Researcher: The target is PqqD, the pyrroloquinoline quinone biosynthesis peptide chaperone from Alphaproteobacteria: MTDSAVPRFATGMKFRFDTVRERWVVLGPERLFLPDETAVEVLKLVDGQRSLDDIADALAARFDAPRETIAVDVAAMLRDLAEKGAIRL

The starting nanobody, numbered sequentially along its chain, is: QVQLQESGGGLVQPGGSLRLSCIASGRTDVLFAMGWFRQVPGKERTFVSGIRWSDGSTYYVNSVKGRFTISRDRAKNTVYLQMNSLKPEDTAVYYCAAKLILKGELYWGQGTQVTVSS

A model of the two together, with the target as the first chain:
């Protein structure tokens, strides 16, 4: 399965390292998202230029995991974040 | 989903050794990490040791460094904990834990009792 959608952070959302919490966060005007370690690796690749397919390829190589399985999980994660207003697809 | 089955617990004298094993089955193609937690009655589970699945990086709580060694066999989807120089404070139920890539929850085994007593 291929997916050419290109994710980007929604207007007003910032992905950054929070020195107080000592972890990566997605911070918006009224919301805070606290992604887990593997979700952070997906979000580091969200740049408005990489497609979902590009992100899946990079992560499958990094985690030494099946590309098809990673692609499904990346898409599900980013769609969930899009429904919550953190990501635009 | 992943299922975990521990083995290797038992009764041992102080200074003794035990080797715990945990076999993972199910969605093992997306393992991110496996490891061990322990729980004394009336307290929360606490981290003991973990290993990253892809590169084998290991992590230990300070109280077990130099005494416990975690290892893995990727072909068998198995993690091991070699516990040397055991002390009475190591007495606990030891739980195998697994984290899958892009899943926020940990998966748990049923636990295996380790008792260090003279």
């Amino acid at each position: 399965m291929t997916d050419s959608a290109v994710p980007r952070f929604a207007t007003g959302m910032k992905f950054r390292f929070d020195t107080v919490r000592e972890r990566w966060v997605v911070l918006g005007p009224e919301r805070l998202f606290l992604p887990d370690e593997t979700a952070v690796e997906v979000l580091k690749l969200v740049d408005g230029q990489r497609s979902l397919d590009d992100i899946a390829d990079a992560l499958a190589a990094r985690f030494d995991a099946p590309r098809e399985t990673i692609a499904v999980d990346v898409a599900a994660m980013l769609r969930d974040l899009a429904e919550k207003g953190a990501i635009r697809l | 989903q992943v299922q975990l089955q521990e083995s290797g617990g038992g009764l041992v004298q102080p200074g003794g050794s035990l080797r715990l094993s945990c076999i993972a089955s199910g969605r093992t193609d997306v393992l991110f990490a496996m490891g061990w937690f322990r729980q004394v009655p009336g307290k929360e589970r606490t981290f003991v040791s973990g290993i990253r699945w892809s590169d084998g990086s290991t992590y230990y709580v300070n109280s077990v460094k130099g005494r416990f060694t975690i290892s893995r066999d990727r072909a068998k989807n198995t993690v091991y904990l070699q516990m040397n120089s055991l002390k009475p404070e190591d007495t606990a139920v030891y739980y195998c834990a697994a984290k899958l890539i892009l899943k926020g929850e940990l998966y748990w085994g049923q636990g295996t009792q380790v008792t260090v007593s003279s």

All structures and outcomes here are computed, and none has been confirmed by experiment.

The first step is Arg52→Tyr in the binder's CDR2. The starting design has no reliable placement on the target, so the arginine has no known partner. How would binding shift?

Modeller: It would probably not shift. Trading a positive charge for an aromatic ring leaves the placement uncertain. The starting design remains the template, the best so far, on which each step builds.

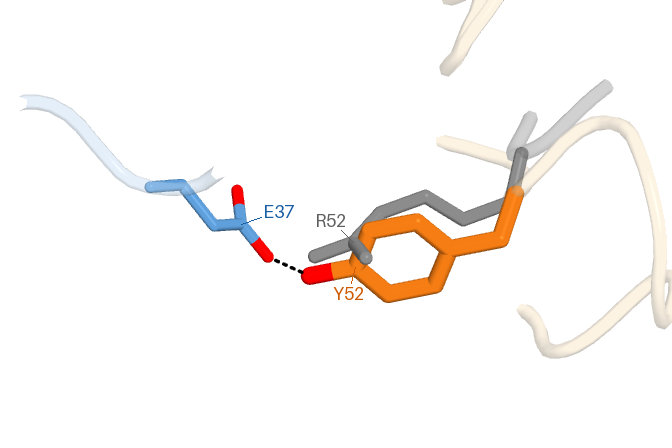
Arg52→Tyr beside target Glu37, with the old side chain gray, the new one orange and the target blue. In every panel, a dashed line is a polar contact in that particular model; only those that persist from model to model count as bonds in the text.

Researcher: Is Phe32→Val + Leu102→Val, in CDR1 and CDR3, better, worse or the same? Neither old residue has dependable contacts.

Modeller: Worse, by prediction. Both side chains stay hydrophobic but shrink and branch closer to the backbone. With the binder still unsettled, contacts can't explain the drop.

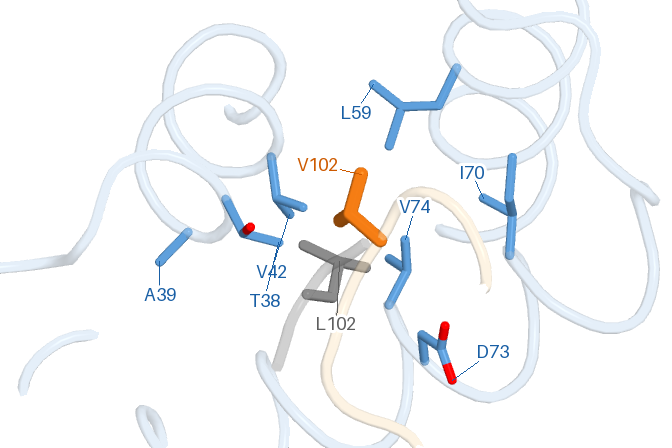
Leu102→Val with target Val42, Ile70, Asp73 and Val74.

Researcher: Which direction does affinity move with Arg27→Leu + Phe32→Tyr in CDR1 + Lys103→Arg in CDR3, again without known partners?

Modeller: Downward, the prediction says. This removes a charge, adds a hydroxyl and exchanges one basic group for another. No clear binding mode emerges, and the effects can't be separated.

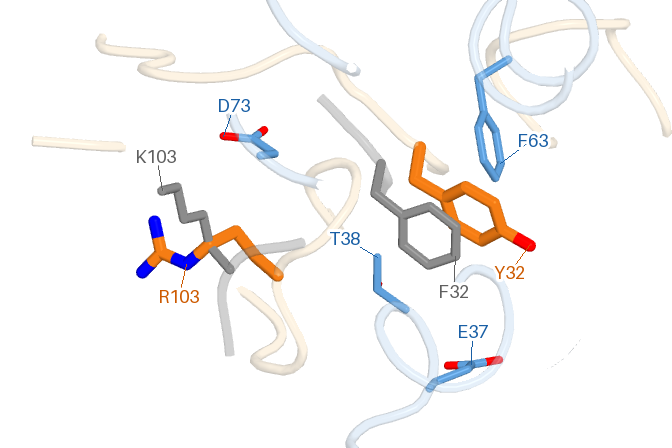
Phe32→Tyr and Lys103→Arg with target Glu37, Thr38, Phe63 and Asp73.

Researcher: I only have budget for variants that improve binding. Does Asp29→Glu in CDR1 + Gly104→Phe in CDR3 qualify? Their contacts are unknown too.

Modeller: It doesn't; predicted binding is about flat. A longer acid and a new ring still leave the binder's position unresolved.

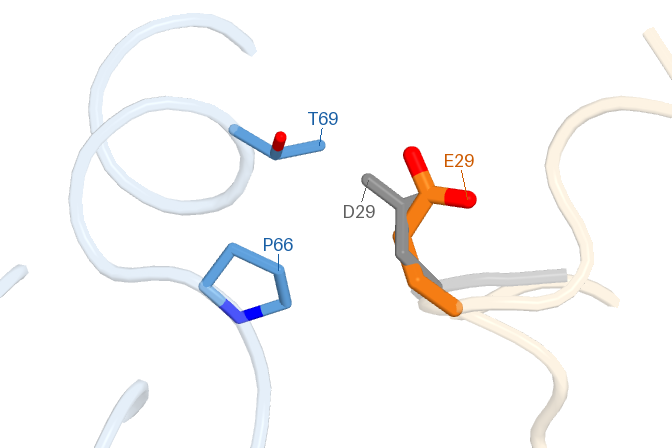
Asp29→Glu near target Pro66 and Thr69.

Researcher: Does binding get worse or better with Phe32→Gly alone, its ring having no established partner?

Modeller: Worse, most likely. There are no trustworthy contacts to consult, but glycine removes hydrophobic surface and loosens the loop, and either could matter.

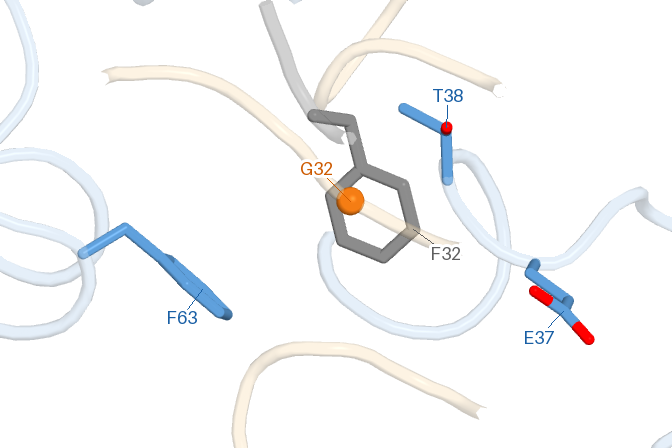
Phe32→Gly with target Glu37, Thr38 and Phe63.

Researcher: How would binding shift with Asp29→Trp + Arg52→His + Leu102→Met, one in each CDR and none with defined contacts?

Modeller: It would likely weaken. Charges give way to rings, and position 102 stays long and hydrophobic. The complex is too uncertain to say why, and the template is unchanged.

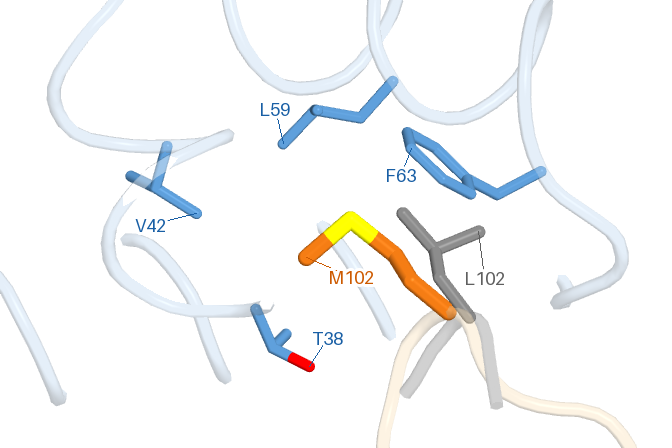
Leu102→Met near target Thr38, Val42 and Phe63, with the old binder laid onto the new pose.

Researcher: Is Leu102→Ala alone better, worse or the same? That CDR3 leucine still has no identifiable partner.

Modeller: Far better, as modelled, and it becomes the template. The binder now takes a definite position, with Ala102 against the target's helical residues Asp73 and Val74. I infer that there is room for a methyl group but little more, so trimming leucine lets the loop seat. That fits the earlier valine and methionine variants, though both carried other mutations.

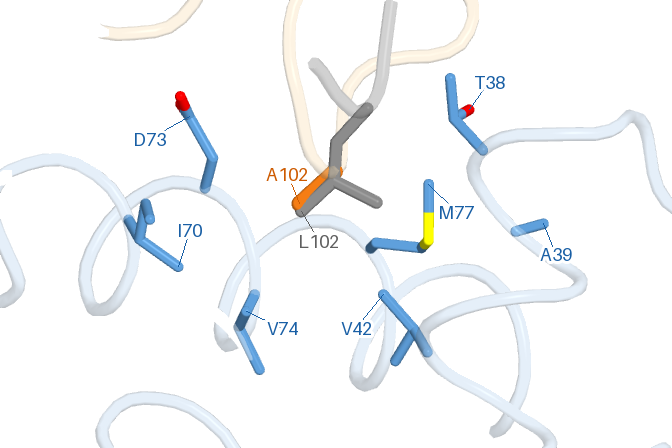
Leu102→Ala with target Thr38, Val42, Asp73 and Val74.

Researcher: Next is Arg27→Ile + Asp29→Tyr + Val30→Leu in CDR1. Arg27 forms a salt bridge with target Asp73, while the other two rest against Pro66 in a target loop. Which way does affinity move?

Modeller: Sharply downward, by prediction, and the placement becomes unreliable. Isoleucine cannot pair with an acid, and the larger neighbours may crowd the proline. Any of the three could be responsible.

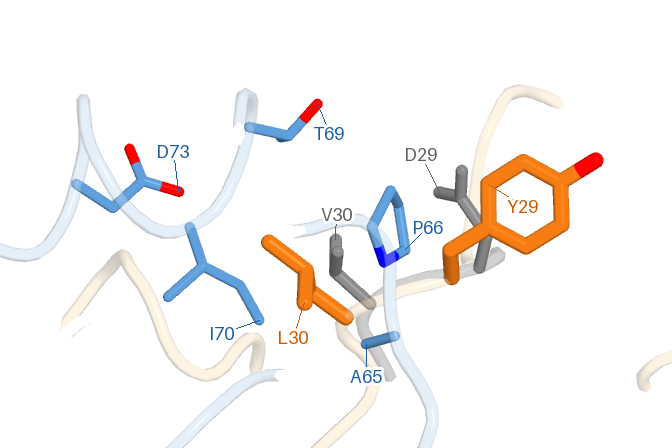
Val30→Leu and Asp29→Tyr near target Pro66, Thr69 and Ile70, with the variant laid onto the template's pose.

Researcher: Does Asp29→His + Phe32→Glu qualify as an improvement? Asp29 touches target Pro66, and Phe32 lies against the helical target residues Glu37, Thr38, Glu41 and Phe63.

Modeller: It doesn't; predicted binding falls steeply and the binder loses its defined position. Glutamate would give up aromatic packing and bring negative charge beside the target's glutamates. That is a plausible cause, although His29 may contribute.

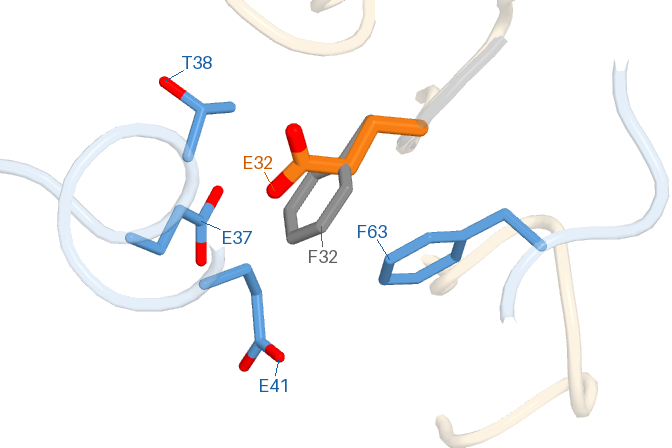
Phe32→Glu with target Glu37, Thr38, Glu41 and Phe63, the variant laid onto the template's pose.

Researcher: Does binding get worse or better with Ala33→Arg? This CDR1 alanine makes no consistent contact.

Modeller: Worse, most likely, so it isn't kept. The arginine does reach target Glu37, lying against it and forming a salt bridge. The contacts don't account for the loss, a reminder that a new charge pair doesn't guarantee a gain.

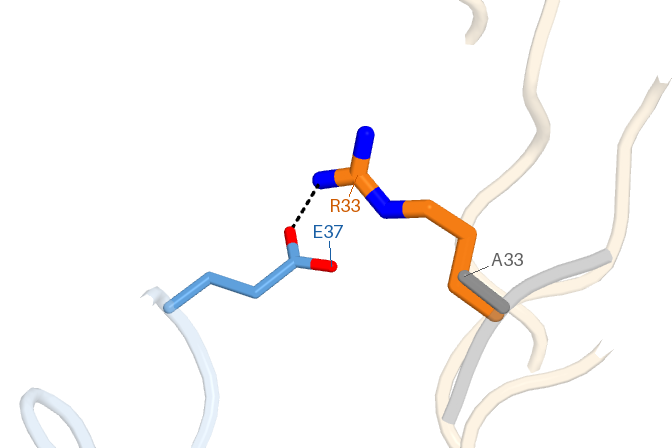
Ala33→Arg beside target Glu37.

Researcher: How would binding shift with Arg27→Leu + Lys99→Tyr? Arg27 pairs with target Asp73. Lys99, in CDR3, pairs with the target's loop residue Asp36 and touches Glu37 and Thr38.

Modeller: It would likely weaken greatly, with no dependable placement left. Both mutations take positive charge away from an acidic surface. The lost salt bridges probably matter, but this step can't rank them.

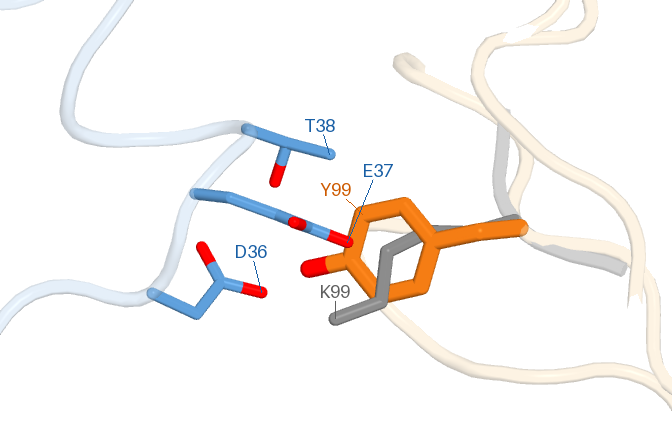
Lys99→Tyr with target Asp36, Glu37 and Thr38, the variant laid onto the template's pose.

Researcher: Is Ala33→Arg + Lys103→Arg + Gly104→Ser better, worse or the same? Ala33 has no regular partner. Lys103 has a backbone hydrogen bond with target Thr38 and leans on Asp73, while Gly104 only grazes target Asp36, Thr38 and Met77.

Modeller: Better, by prediction, and all three enter the template. Arg33 pairs with target Glu37. Arg103 keeps the lysine's contacts and adds a salt bridge to Asp73, and Ser104 hydrogen-bonds to Asp36. Since Arg33 alone was unfavorable, the gain presumably depends on one or both CDR3 mutations, whose hydrogen-bond donors suit these acids.

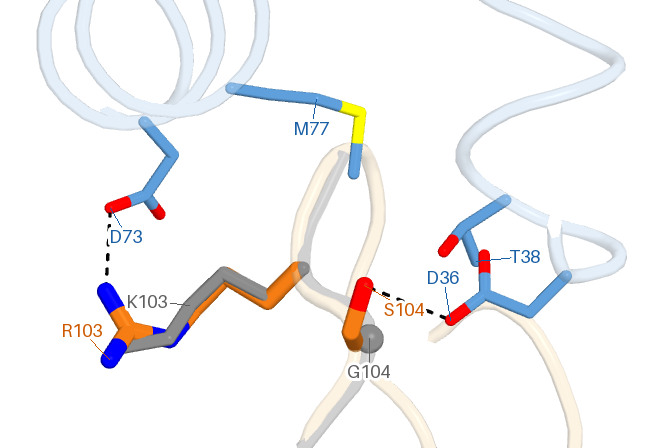
Lys103→Arg and Gly104→Ser with target Asp36, Thr38, Asp73 and Met77.

Researcher: Which direction does affinity move with Arg33→Val + Ala102→Gln? Arg33 pairs with target Glu37, and Ala102 sits against target Asp73 and Val74.

Modeller: A long way downward, as computed, and the binding mode dissolves. Valine forfeits the salt bridge, while glutamine brings a long polar chain into an apparently tight spot. I suspect crowding, since an earlier template docked without Arg33, but neither mutation is isolated.

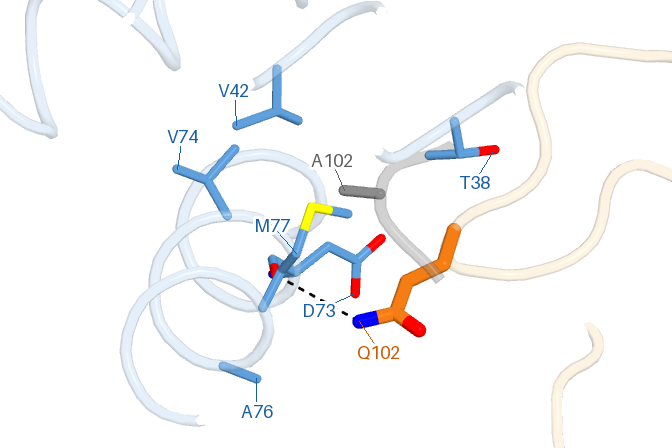
Ala102→Gln with target Thr38, Val42, Asp73, Val74 and Met77.

Researcher: Does Lys99→Tyr by itself earn a place in my budget? The lysine still pairs with target Asp36 and touches Glu37 and Thr38.

Modeller: It doesn't; predicted binding drops heavily and the placement is lost. This time the effect belongs to position 99 alone. A slender, positive side chain seems to suit this acidic patch in a way that a bulky neutral ring cannot.

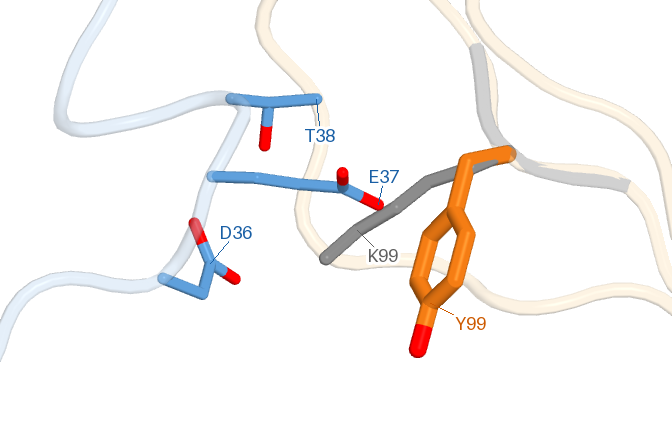
Lys99→Tyr beside target Asp36, Glu37 and Thr38, with the variant laid onto the template's pose.

Researcher: Does binding get worse or better with Leu100→Gly + Ala102→Ser + Ser104→Val, all in CDR3? Leu100 just brushes target Thr38, Ala102 meets Asp73 and Val74, and Ser104 hydrogen-bonds to Asp36.

Modeller: Much worse, most likely, with no settled position. Glycine may slacken the loop, serine puts a hydroxyl beside a hydrophobic valine, and Val104 has no side-chain donor. The blame can't be divided, but a small residue at 102 isn't sufficient here.

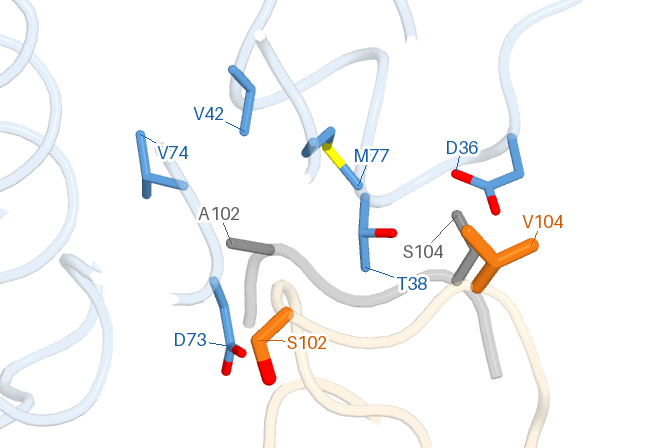
Ala102→Ser and Ser104→Val with target Asp36, Asp73, Val74 and Met77, the variant laid onto the template's pose.

Researcher: How would binding shift with Ser54→Ala + Ser104→Tyr? Ser54, in CDR2, touches target Phe63, and Ser104 has its hydrogen bond to target Asp36.

Modeller: It would probably strengthen, and both mutations join the template. Ala54 keeps the contact with Phe63, where a nonpolar side chain is a natural partner. Tyr104 gives up the old hydrogen bond but lies against target Asp36, Met77 and Asp80, hydrogen-bonding to Asp80. Its reach along that helix may help, though the credit belongs to the pair.

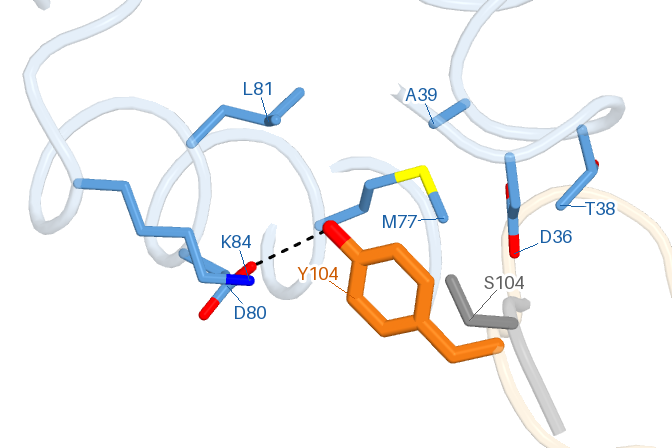
Ser104→Tyr with target Asp36, Met77, Asp80 and Leu81.

Researcher: Is Arg33→Ala + Arg52→Leu + Ala102→Leu better, worse or the same? Arg33 pairs with target Glu37, Arg52 only skims Glu37 and Glu41, and Ala102 rests on Asp73 and Val74.

Modeller: Far worse, by prediction, and the binder again lacks a reliable placement. Restoring leucine reverses the mutation that first gave a defined complex, so crowding is a reasonable guess. Removing both arginines near the target's glutamates could also hurt.

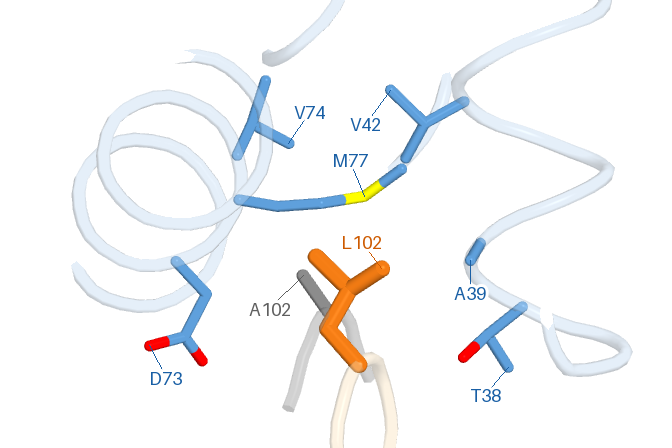
Ala102→Leu with target Thr38, Val42, Asp73, Val74 and Met77.

Researcher: Which design comes out best overall?

Modeller: The template carrying Ala33→Arg + Ser54→Ala + Leu102→Ala + Lys103→Arg + Gly104→Tyr relative to the start. It is predicted to bind far better than the starting design, although confidence in its interface is only moderate.

Its sequence is: QVQLQESGGGLVQPGGSLRLSCIASGRTDVLFRMGWFRQVPGKERTFVSGIRWADGSTYYVNSVKGRFTISRDRAKNTVYLQMNSLKPEDTAVYYCAAKLIARYELYWGQGTQVTVSS

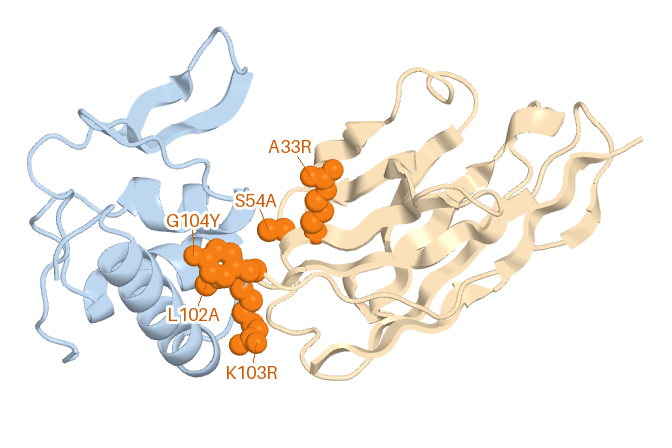
The whole final complex, with the target pale blue, the binder pale orange and the side chains that differ from the start as orange spheres.

Researcher: What does this target want from a binder?

Modeller: The predictions favor a close fit against its helices, with positive side chains meeting its acids. The clearest evidence is in the binder's CDR3: alanine at 102 against target Asp73 and Val74, and lysine at 99 pairing with target Asp36.

Further salt bridges run from binder Arg27 and Arg103 to target Asp73, from Arg33 to target Glu37, and from framework Arg74 to target Asp64. Their individual value is less certain, and Arg33 features in a gain only alongside other mutations.

For packing, the favored design sets Phe32, Ala54 and Ile101 against target Phe63, with Ile101 also reaching Ile70. Binder Asp29 rests on target Pro66, and Val30 on target Thr69 and Ile70. At 104, tyrosine offers a ring for target Met77 and a hydroxyl for Asp80.

The predictions argue most directly against leucine at 102 and tyrosine at 99. With less certainty, they also discourage other replacements for Ala102, shrinking Phe32 or making it acidic, enlarging positions 29 and 30, and removing the charge at 27.